Target, a lipocalin-like domain-containing protein from Marinospirillum (possibly one domain of a longer protein): MHPKPFLAGAALLLLGTLSSNLHADAGQITGTWQCQQRLHPDPQVIVQLDYEHQFSPNRQFNLGGSLQAEFAGNQLLYRFRGDGDWSIENGHLLIETRNSEFRPDNATAQQFHDLGILKADQFNNAQSSDRFEILQLTNRDLHLKHTRENFITRCKRG
Starting binder, a minibinder of 88 residues: MSKIVEGIKLKFKVKEEEVPEEKAEEIIKETKKELEEEIEKAKDDDSKGKVGVMKNKDKKGNTVYILFRPLNGGKDIEAYRVVVKKKK

This is the structural model for those sequences.
């Protein structure tokens, strides 16, 4: 006899609430995302980043990709990677980078490095804490705004 | 990731000069020397580096020289753009 099916119903409501709170953001973020971001450090300069960002269920992330820019009609290419921890707090994505690498990927970028510009030692094994506002999160799209630097990155699952 | 984005915020202090072709070599040489002197005068190690020189063409076909040096630990660039104008 189940004279208390109402208690079972109440438990189901509580589980639904907890599931909604726990899986609304984190469950949808987990996986692999192809991210793009454009920066304008000067009105005549456009910097394009293209990278893969992997979010693991164990709160670890990995990313890697390329940076392309033009300087004086010459293409600058760099490659970068990073890893660390991620979490979600109050609708924000928190990224704690533990390891990072940044290196020239063509002759022009190597010339920059050799002249003392964008040297790898500024970025290698650098640690950082980043907070992103989640502007959009669906099964296919993840749009983030860095709360301090105000840059936007746009990612698609895959 | 923000460390890379912060480091690639390359701020340019760009100065541009149009020069006649016959004066281009002299002006490029003088500009390079001035930038080398500014590097020697820099008081912090982050401004130390070398003068770079690049050559390209603009959309009108003029030869353009870019002379540049690192600033602010290599996060910024001071650049002089020398546009070589042909007479006629």
């Amino acid at each position: 006899m189940h004279p208390k099916p109402f208690l079972a119903g109440a438990a189901l409501l509580l589980l639904g609430t907890l599931s909604s709170n726990l899986h609304a953001d984190a469950g949808q973020i987990t996986g692999t995302w192809q991210c793009q971001q454009r920066l304008h450090p000067d009105p005549q300069v456009i910097v394009q980043l293209d990278y893969e960002h992997q979010f693991s269920p164990n709160r670890q992330f990995n990313l890697g990709g390329s940076l392309q820019a033009e300087f004086a009609g010459n293409q600058l290419l760099y490659r970068f990677r990073g890893d660390g921890d991620w979490s979600i707090e109050n609708g924000h994505l928190l990224i704690e980078t533990r390891n990072s690498e940044f290196r020239p990927d063509n002759a022009t970028a190597q010339q920059f490095h050799d002249l003392g510009i964008l040297k790898a030692d500024q970025f290698n094994n650098a640690q950082s804490s980043d907070r992103f506002e989640i502007l959009q999160l669906t099964n296919r799209d993840l749009h983030l705004k860095h709360t301090r630097e105000n840059f936007i990155t746009r990612c698609k699952r895959g | 990731m923000s460390k890379i984005v912060e480091g690639i915020k390359l701020k340019f202090k760009v100065k541009e000069e149009e020069v006649p072709e016959e004066k281009a070599e002299e002006i490029i040489k003088e500009t390079k020397k001035e930038l080398e002197e500014e590097i020697e005068k820099a008081k912090d190690d982050d401004s130390k580096g070398k003068v770079g020189v690049m050559k390209n063409k603009d959309k009108k076909g003029n030869t353009v020289y870019i002379l540049f040096r690192p600033l602010n630990g290599g996060k910024d660039i001071e650049a002089y753009r020398v546009v070589v104008k042909k007479k006629k």

The site on the target was mostly greasy, with polar and charged residues around it. F71, F112, L115 and I117 formed one apolar patch, and L39, L49, Y51, F80 and F151 formed another. Near them lay the loop residues D42, Q44 and V45, and the charged residues D130, R148 and E149. In the starting model, the binder's first helix covered the second patch through I4, V5 and I8, while its strands covered the first through M54, I66, F68 and I77. The structures and the verdicts on binding were all computed, the verdicts from interface scores on predicted structures, and nothing here was measured.

Each round edited the parent sequence, meaning the best design up to that point. Round 1 made the edit I4E in the binder's first helix. I4 had packed against the target's F80 and F102, both aromatic. The variant was predicted to bind much worse, and the parent sequence stayed as it was. The model did not place E4 reliably, so no new contacts can be described. The likely reason is that a negative charge replaced an apolar side chain facing aromatic rings.

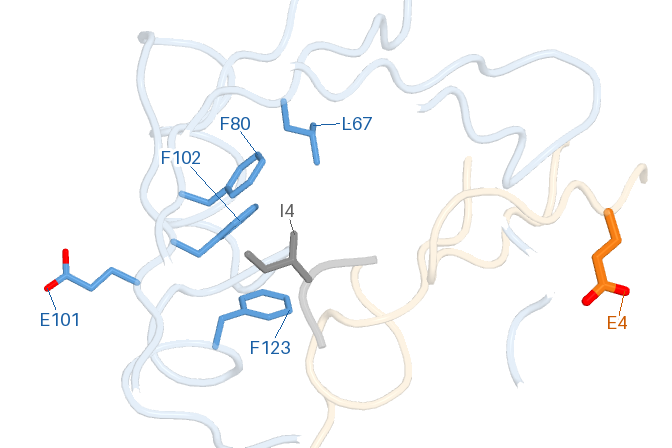
Close-up of I4E on the earlier design's pose, with the old side chain in gray, the new one in orange and the target's L67, F80, E101, F102 and F123 in blue. Here and below, any dashes link polar atoms that lie close in one sampled model; the text follows the consensus of the predictions, so the two can differ.

Round 2 combined K23E, in the second helix, with M54F, in the second strand. K23 had no lasting contact with the target, whereas M54 lay against F71 and F112. The pair came out behind in the prediction, and the parent sequence was kept. Neither new side chain was positioned with confidence, and because the edits were made together, the loss cannot be assigned to one of them.

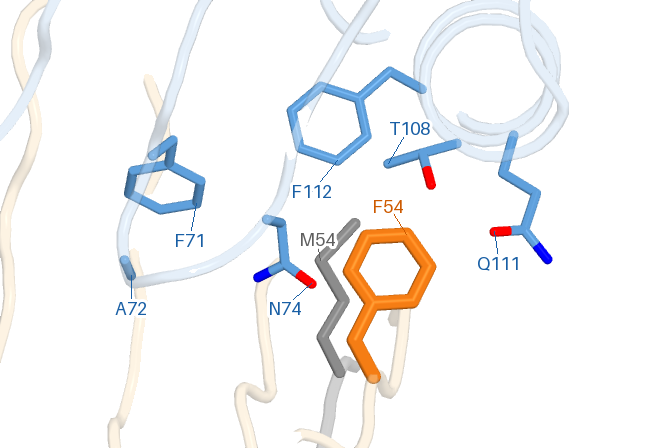
Close-up of M54F beside the target's F71, A72, N74, T108, Q111 and F112.

The edit in round 3 was D76E, in the fourth strand, at a residue that did not touch the target. It kept the negative charge and lengthened the side chain slightly. The result was a predicted gain, and D76E entered the parent sequence. E76 made no lasting contact either. Elsewhere, the binder's N56 gained a hydrogen bond to N74 and P70 reached L115, while K50 lost its backbone hydrogen bond to L115 and I8 its packing on L67. These mixed shifts do not clearly explain the gain.

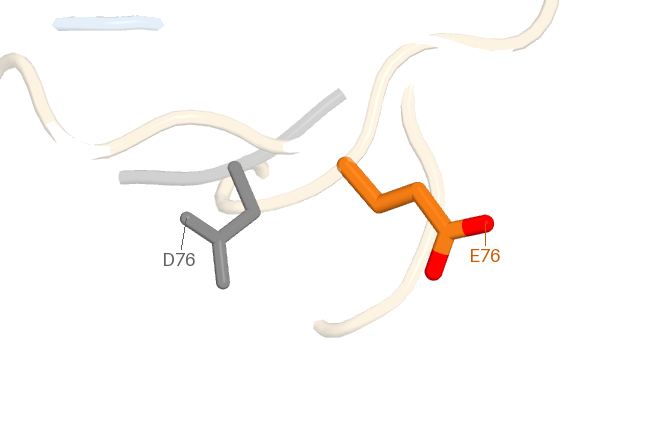
Close-up of D76E, where no target residue is near enough to be drawn.

Round 4 turned to a loop of the binder with G49I. G49 had no steady contact with the target. The modelled interaction became much weaker, so the glycine stayed. I49 only grazed L115. A bulky side chain may have been hard to fit into this loop, though the contacts alone do not show it.

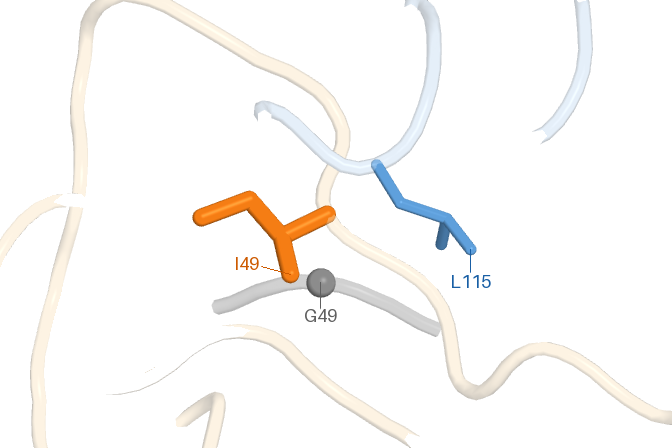
Close-up of G49I, with the target's L115.

In round 5 the edit was F68K, in the third strand. F68 sat in the middle of the first patch, against F71, Q111, F112 and L115. The lysine variant was expected to be a far weaker binder and was set aside. Its pose was too uncertain to yield contacts. A charged side chain probably suits this apolar, partly aromatic surface poorly.

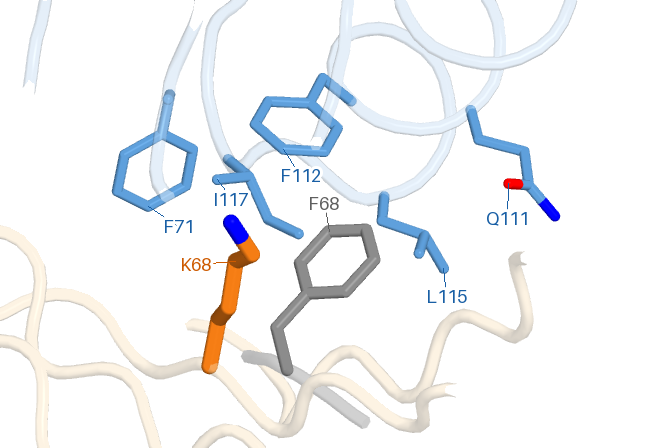
Close-up of F68K among the target's F71, Q111, F112, L115 and I117.

Round 6 returned to the same phenylalanine with F68I, which kept the position apolar but removed the ring. The old contacts were again F71, Q111, F112 and L115. This too was a large predicted loss, and F68 remained. The new side chain could not be placed dependably. Isoleucine is smaller and not aromatic, so it probably covered less of the patch.

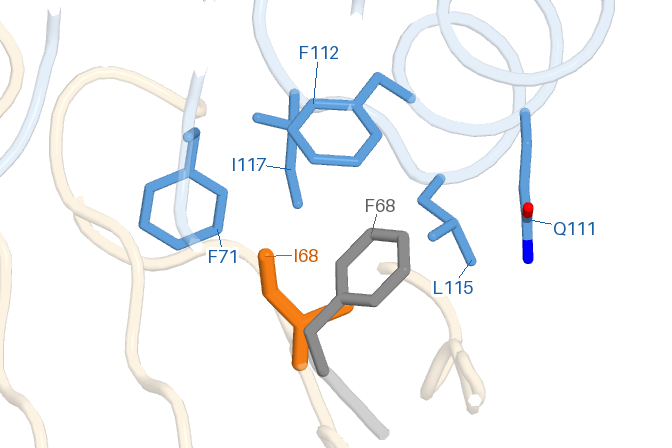
Close-up of F68I among the target's F71, Q111, F112, L115 and I117.

Two strand edits, V53M and I77L, made up round 7. V53 had contributed a backbone hydrogen bond to Q111, and I77 had packed on F71, F112 and I117. Together they were predicted to bind much worse, and neither was carried forward. The model gave no trustworthy position for M53 or L77. Both edits swapped one apolar side chain for another, so greasiness alone did not secure a good result, but the round cannot show which swap did the harm.

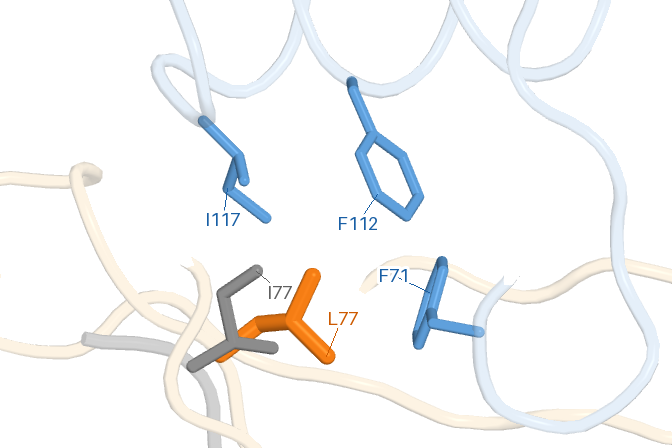
Close-up of I77L beside the target's F71, F112 and I117.

Round 8 reversed a charge in the first helix with E6K. E6 stood close to the target's E149, negative beside negative. Despite that, the modelled interaction got much weaker, and E6 was retained. K6 did form a salt bridge with E149 and packed on it. At the same time, S2 lost its backbone hydrogen bond to D130, and I8 moved off L39 and onto L67. The new salt bridge was evidently not enough, and the contacts do not fully account for so large a drop.

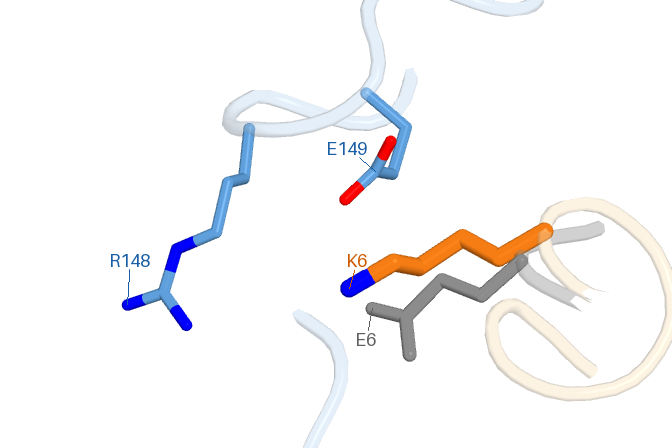
Close-up of E6K beside the target's R148 and E149.

The edit in round 9 was P70I, in the third strand, where P70 had packed on L115 and I117. It came out behind in the prediction, and the proline was kept. I70 still met I117 but no longer L115. V53 also lost its backbone hydrogen bond to Q111, and M54 exchanged F71 for F112 and L115. The lost contact with L115 may be part of the reason, although other contacts shifted too.

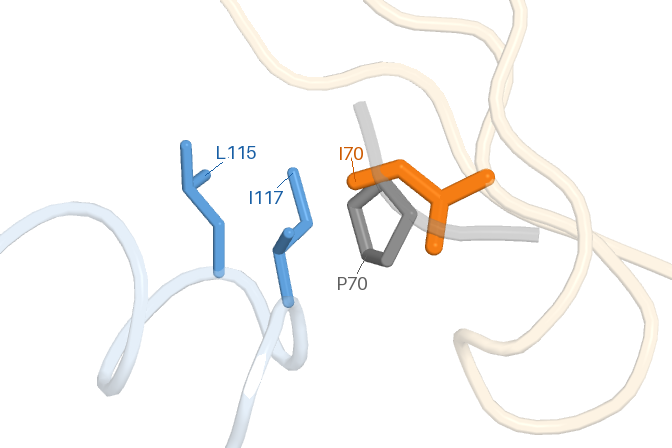
Close-up of P70I beside the target's L115 and I117.

Round 10 edited the first strand with F12V. The phenylalanine had rested on D42, V45 and F71. The smaller residue brought a predicted gain, and F12V joined the parent sequence. V12 packed on D42, Q44 and F71, and its backbone formed a hydrogen bond to D42. Nearby, L10 reached I117 and V14 reached Q44. A compact side chain probably let the strand sit closer to this loop.

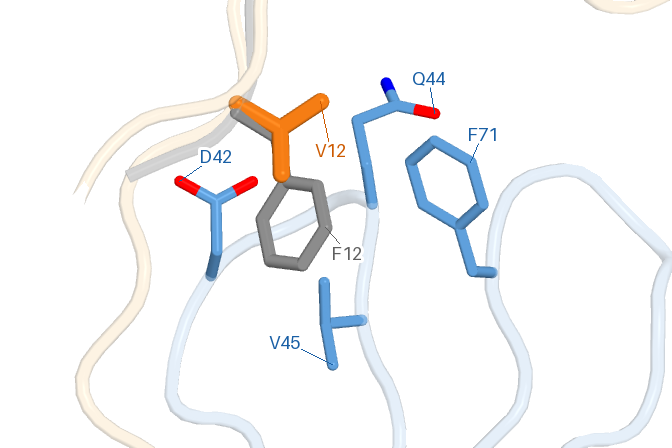
Close-up of F12V beside the target's D42, Q44, V45 and F71.

Round 11 tested M54F by itself. In the current parent sequence, M54 packed on F71, N74, T108 and F112. The variant was expected to be a weaker binder, and the methionine stayed. F54 kept all those contacts and added Q111, but M1 lost its backbone hydrogen bond to D130 and K3 its packing on A126. The ring's own contacts therefore do not explain the loss. One possibility is that a flexible methionine fits between these residues more easily than a rigid ring.

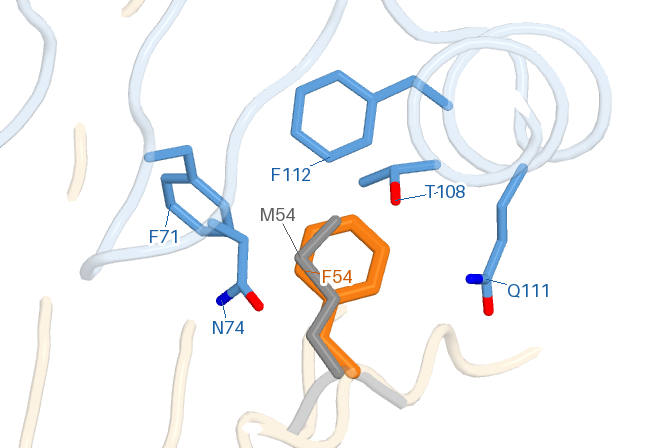
Close-up of M54F beside the target's F71, N74, T108, Q111 and F112.

Round 12 changed two neighbors in the loop after the first helix, K9I and L10N. K9 had held a salt bridge with E149, and L10 had packed on I117 and L118. The double variant was predicted to bind much worse and was dropped. No dependable contacts could be read for I9 or N10. One edit removed a positive charge facing a negative one, and the other put a polar group against apolar residues. Either could have hurt, and the round does not separate them.

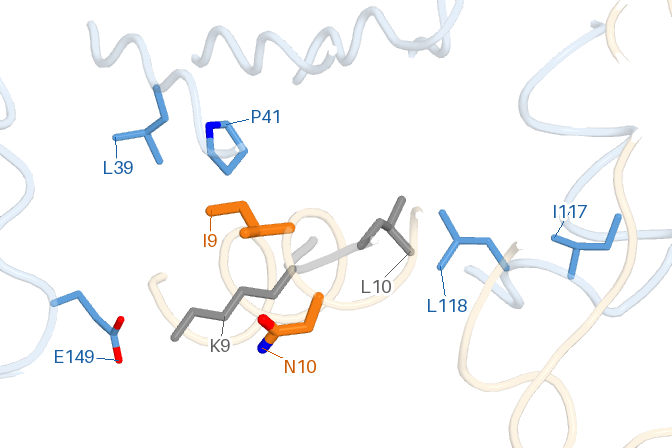
Close-up of K9I and L10N beside the target's L39, P41, I117, L118 and E149.

Round 13 made two edits in the first helix, K3Y and I8V. K3 had packed on A126, and I8 on L39, P41, V47 and L118. The pair came out ahead in the prediction, and both edits entered the parent sequence. Y3 spread over S100, A126 and S128, while V8 kept only L118. I4 also gained L49. The tyrosine's broader contact is a plausible source of the gain, but the two edits were never tried apart.

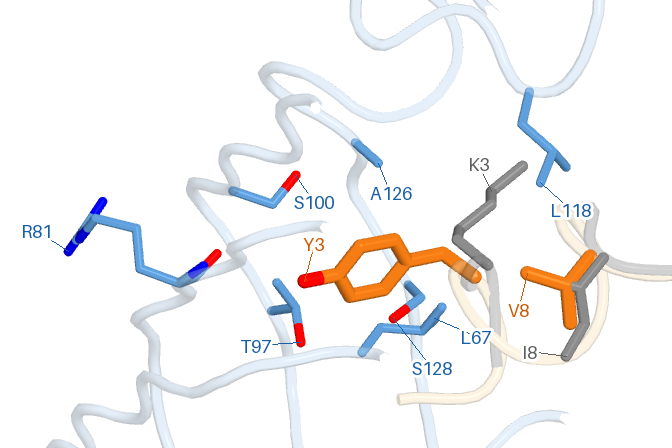
Close-up of I8V and K3Y beside the target's L67, R81, T97, S100, L118, A126 and S128.

Round 14 went back to position 12 with V12Y. V12 had its backbone hydrogen bond to D42 and packed on D42, Q44 and F71. The outcome was a large predicted loss, so valine stayed. The tyrosine side chain made a hydrogen bond to the backbone of Q44 and packed on V45 and F71, but the bond to D42 was gone, and V14 no longer touched Q44. The larger side chain probably disturbed the close fit along this loop.

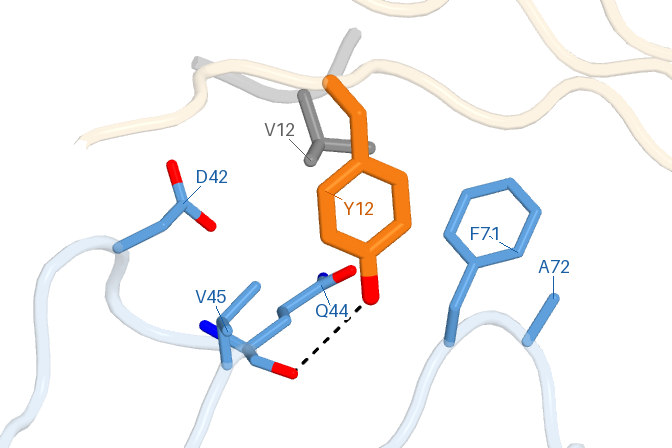
Close-up of V12Y beside the target's D42, Q44, V45, F71 and A72.

In round 15 the edits were Y3V and I77F. Y3 had covered S100, A126 and S128, and I77 had packed on F71, F112 and I117. Together they were expected to give a much weaker binder, and the parent sequence was left unchanged. Neither V3 nor F77 had a reliable position. Valine is too small to cover what tyrosine did, but the change at 77 may matter as much.

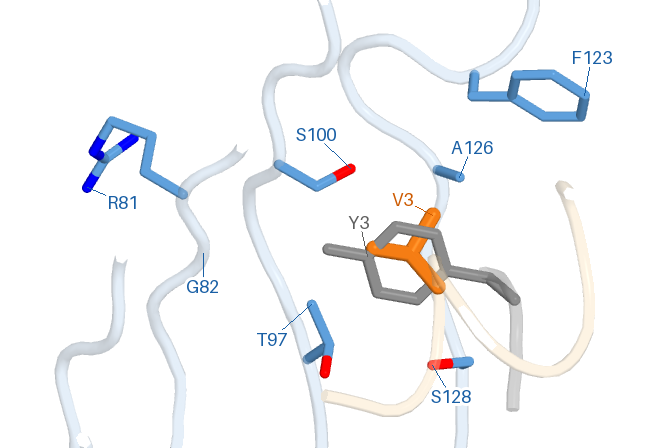
Close-up of Y3V beside the target's R81, G82, T97, S100, F123, A126 and S128.

Round 16 made a milder change at position 12, V12L. The valine contacts were those described for round 14. Even so, the modelled interaction weakened greatly, and V12 was kept. L12 still packed on Q44 and F71 but lost D42 altogether, including the backbone hydrogen bond. V14 also came away from Q44, and M54 from F112. Here too, extra size seems to have cost the contact with D42.

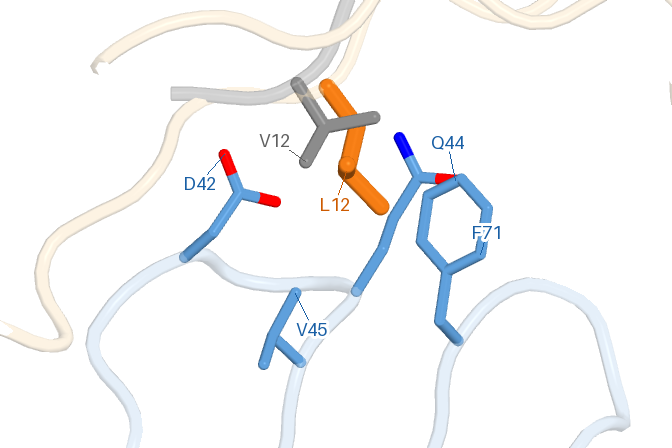
Close-up of V12L beside the target's D42, Q44, V45 and F71.

The best design was therefore the parent sequence left by round 13, which carries K3Y, I8V, F12V and D76E. It is predicted to bind far better than the starting binder.

Final design: MSYIVEGVKLKVKVKEEEVPEEKAEEIIKETKKELEEEIEKAKDDDSKGKVGVMKNKDKKGNTVYILFRPLNGGKEIEAYRVVVKKKK

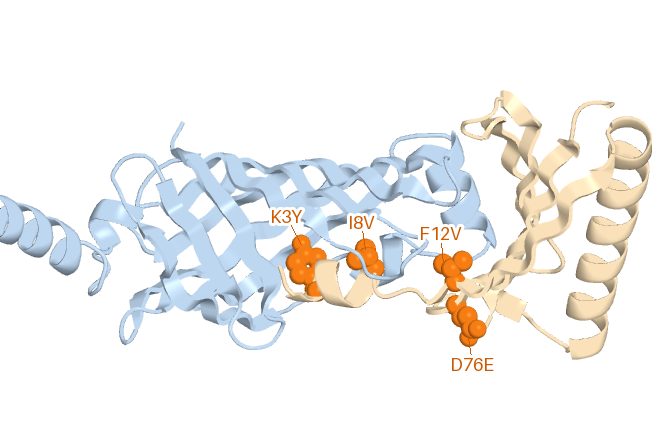
The whole final complex, with the target in pale blue, the binder in pale orange and the side chains that differ from the start as orange spheres.

The predictions favor a binder that keeps the target's F71, F112, L115 and I117 well covered. F68 is central to this. Both a charged and a smaller apolar replacement were predicted to be much worse, so the position appears to need a large aromatic side chain. Methionine is preferred over phenylalanine at 54, and proline over isoleucine at 70. Isoleucine at 77 is the safest choice, though both of its replacements were tested alongside another edit.

On the first helix, position 4 needs an apolar side chain against F80, and glutamate there should be avoided. Tyrosine at 3 looks favorable over S100, A126 and S128, with the doubt that it was always changed together with another residue. E6 is better left alone, since pairing a lysine with E149 did not help. K9 and L10 are also best kept, as a positive charge near E149 and an apolar contact with I117 and L118, although only their joint replacement was tested.

Beside D42 and Q44, position 12 wants a small apolar side chain. Valine was predicted to do better than phenylalanine, tyrosine or leucine, and only valine kept the backbone hydrogen bond to D42. The loop glycine at 49 should not be given bulk. Finally, D76E shows that a residue outside the interface can shift the prediction for reasons the contacts do not reveal.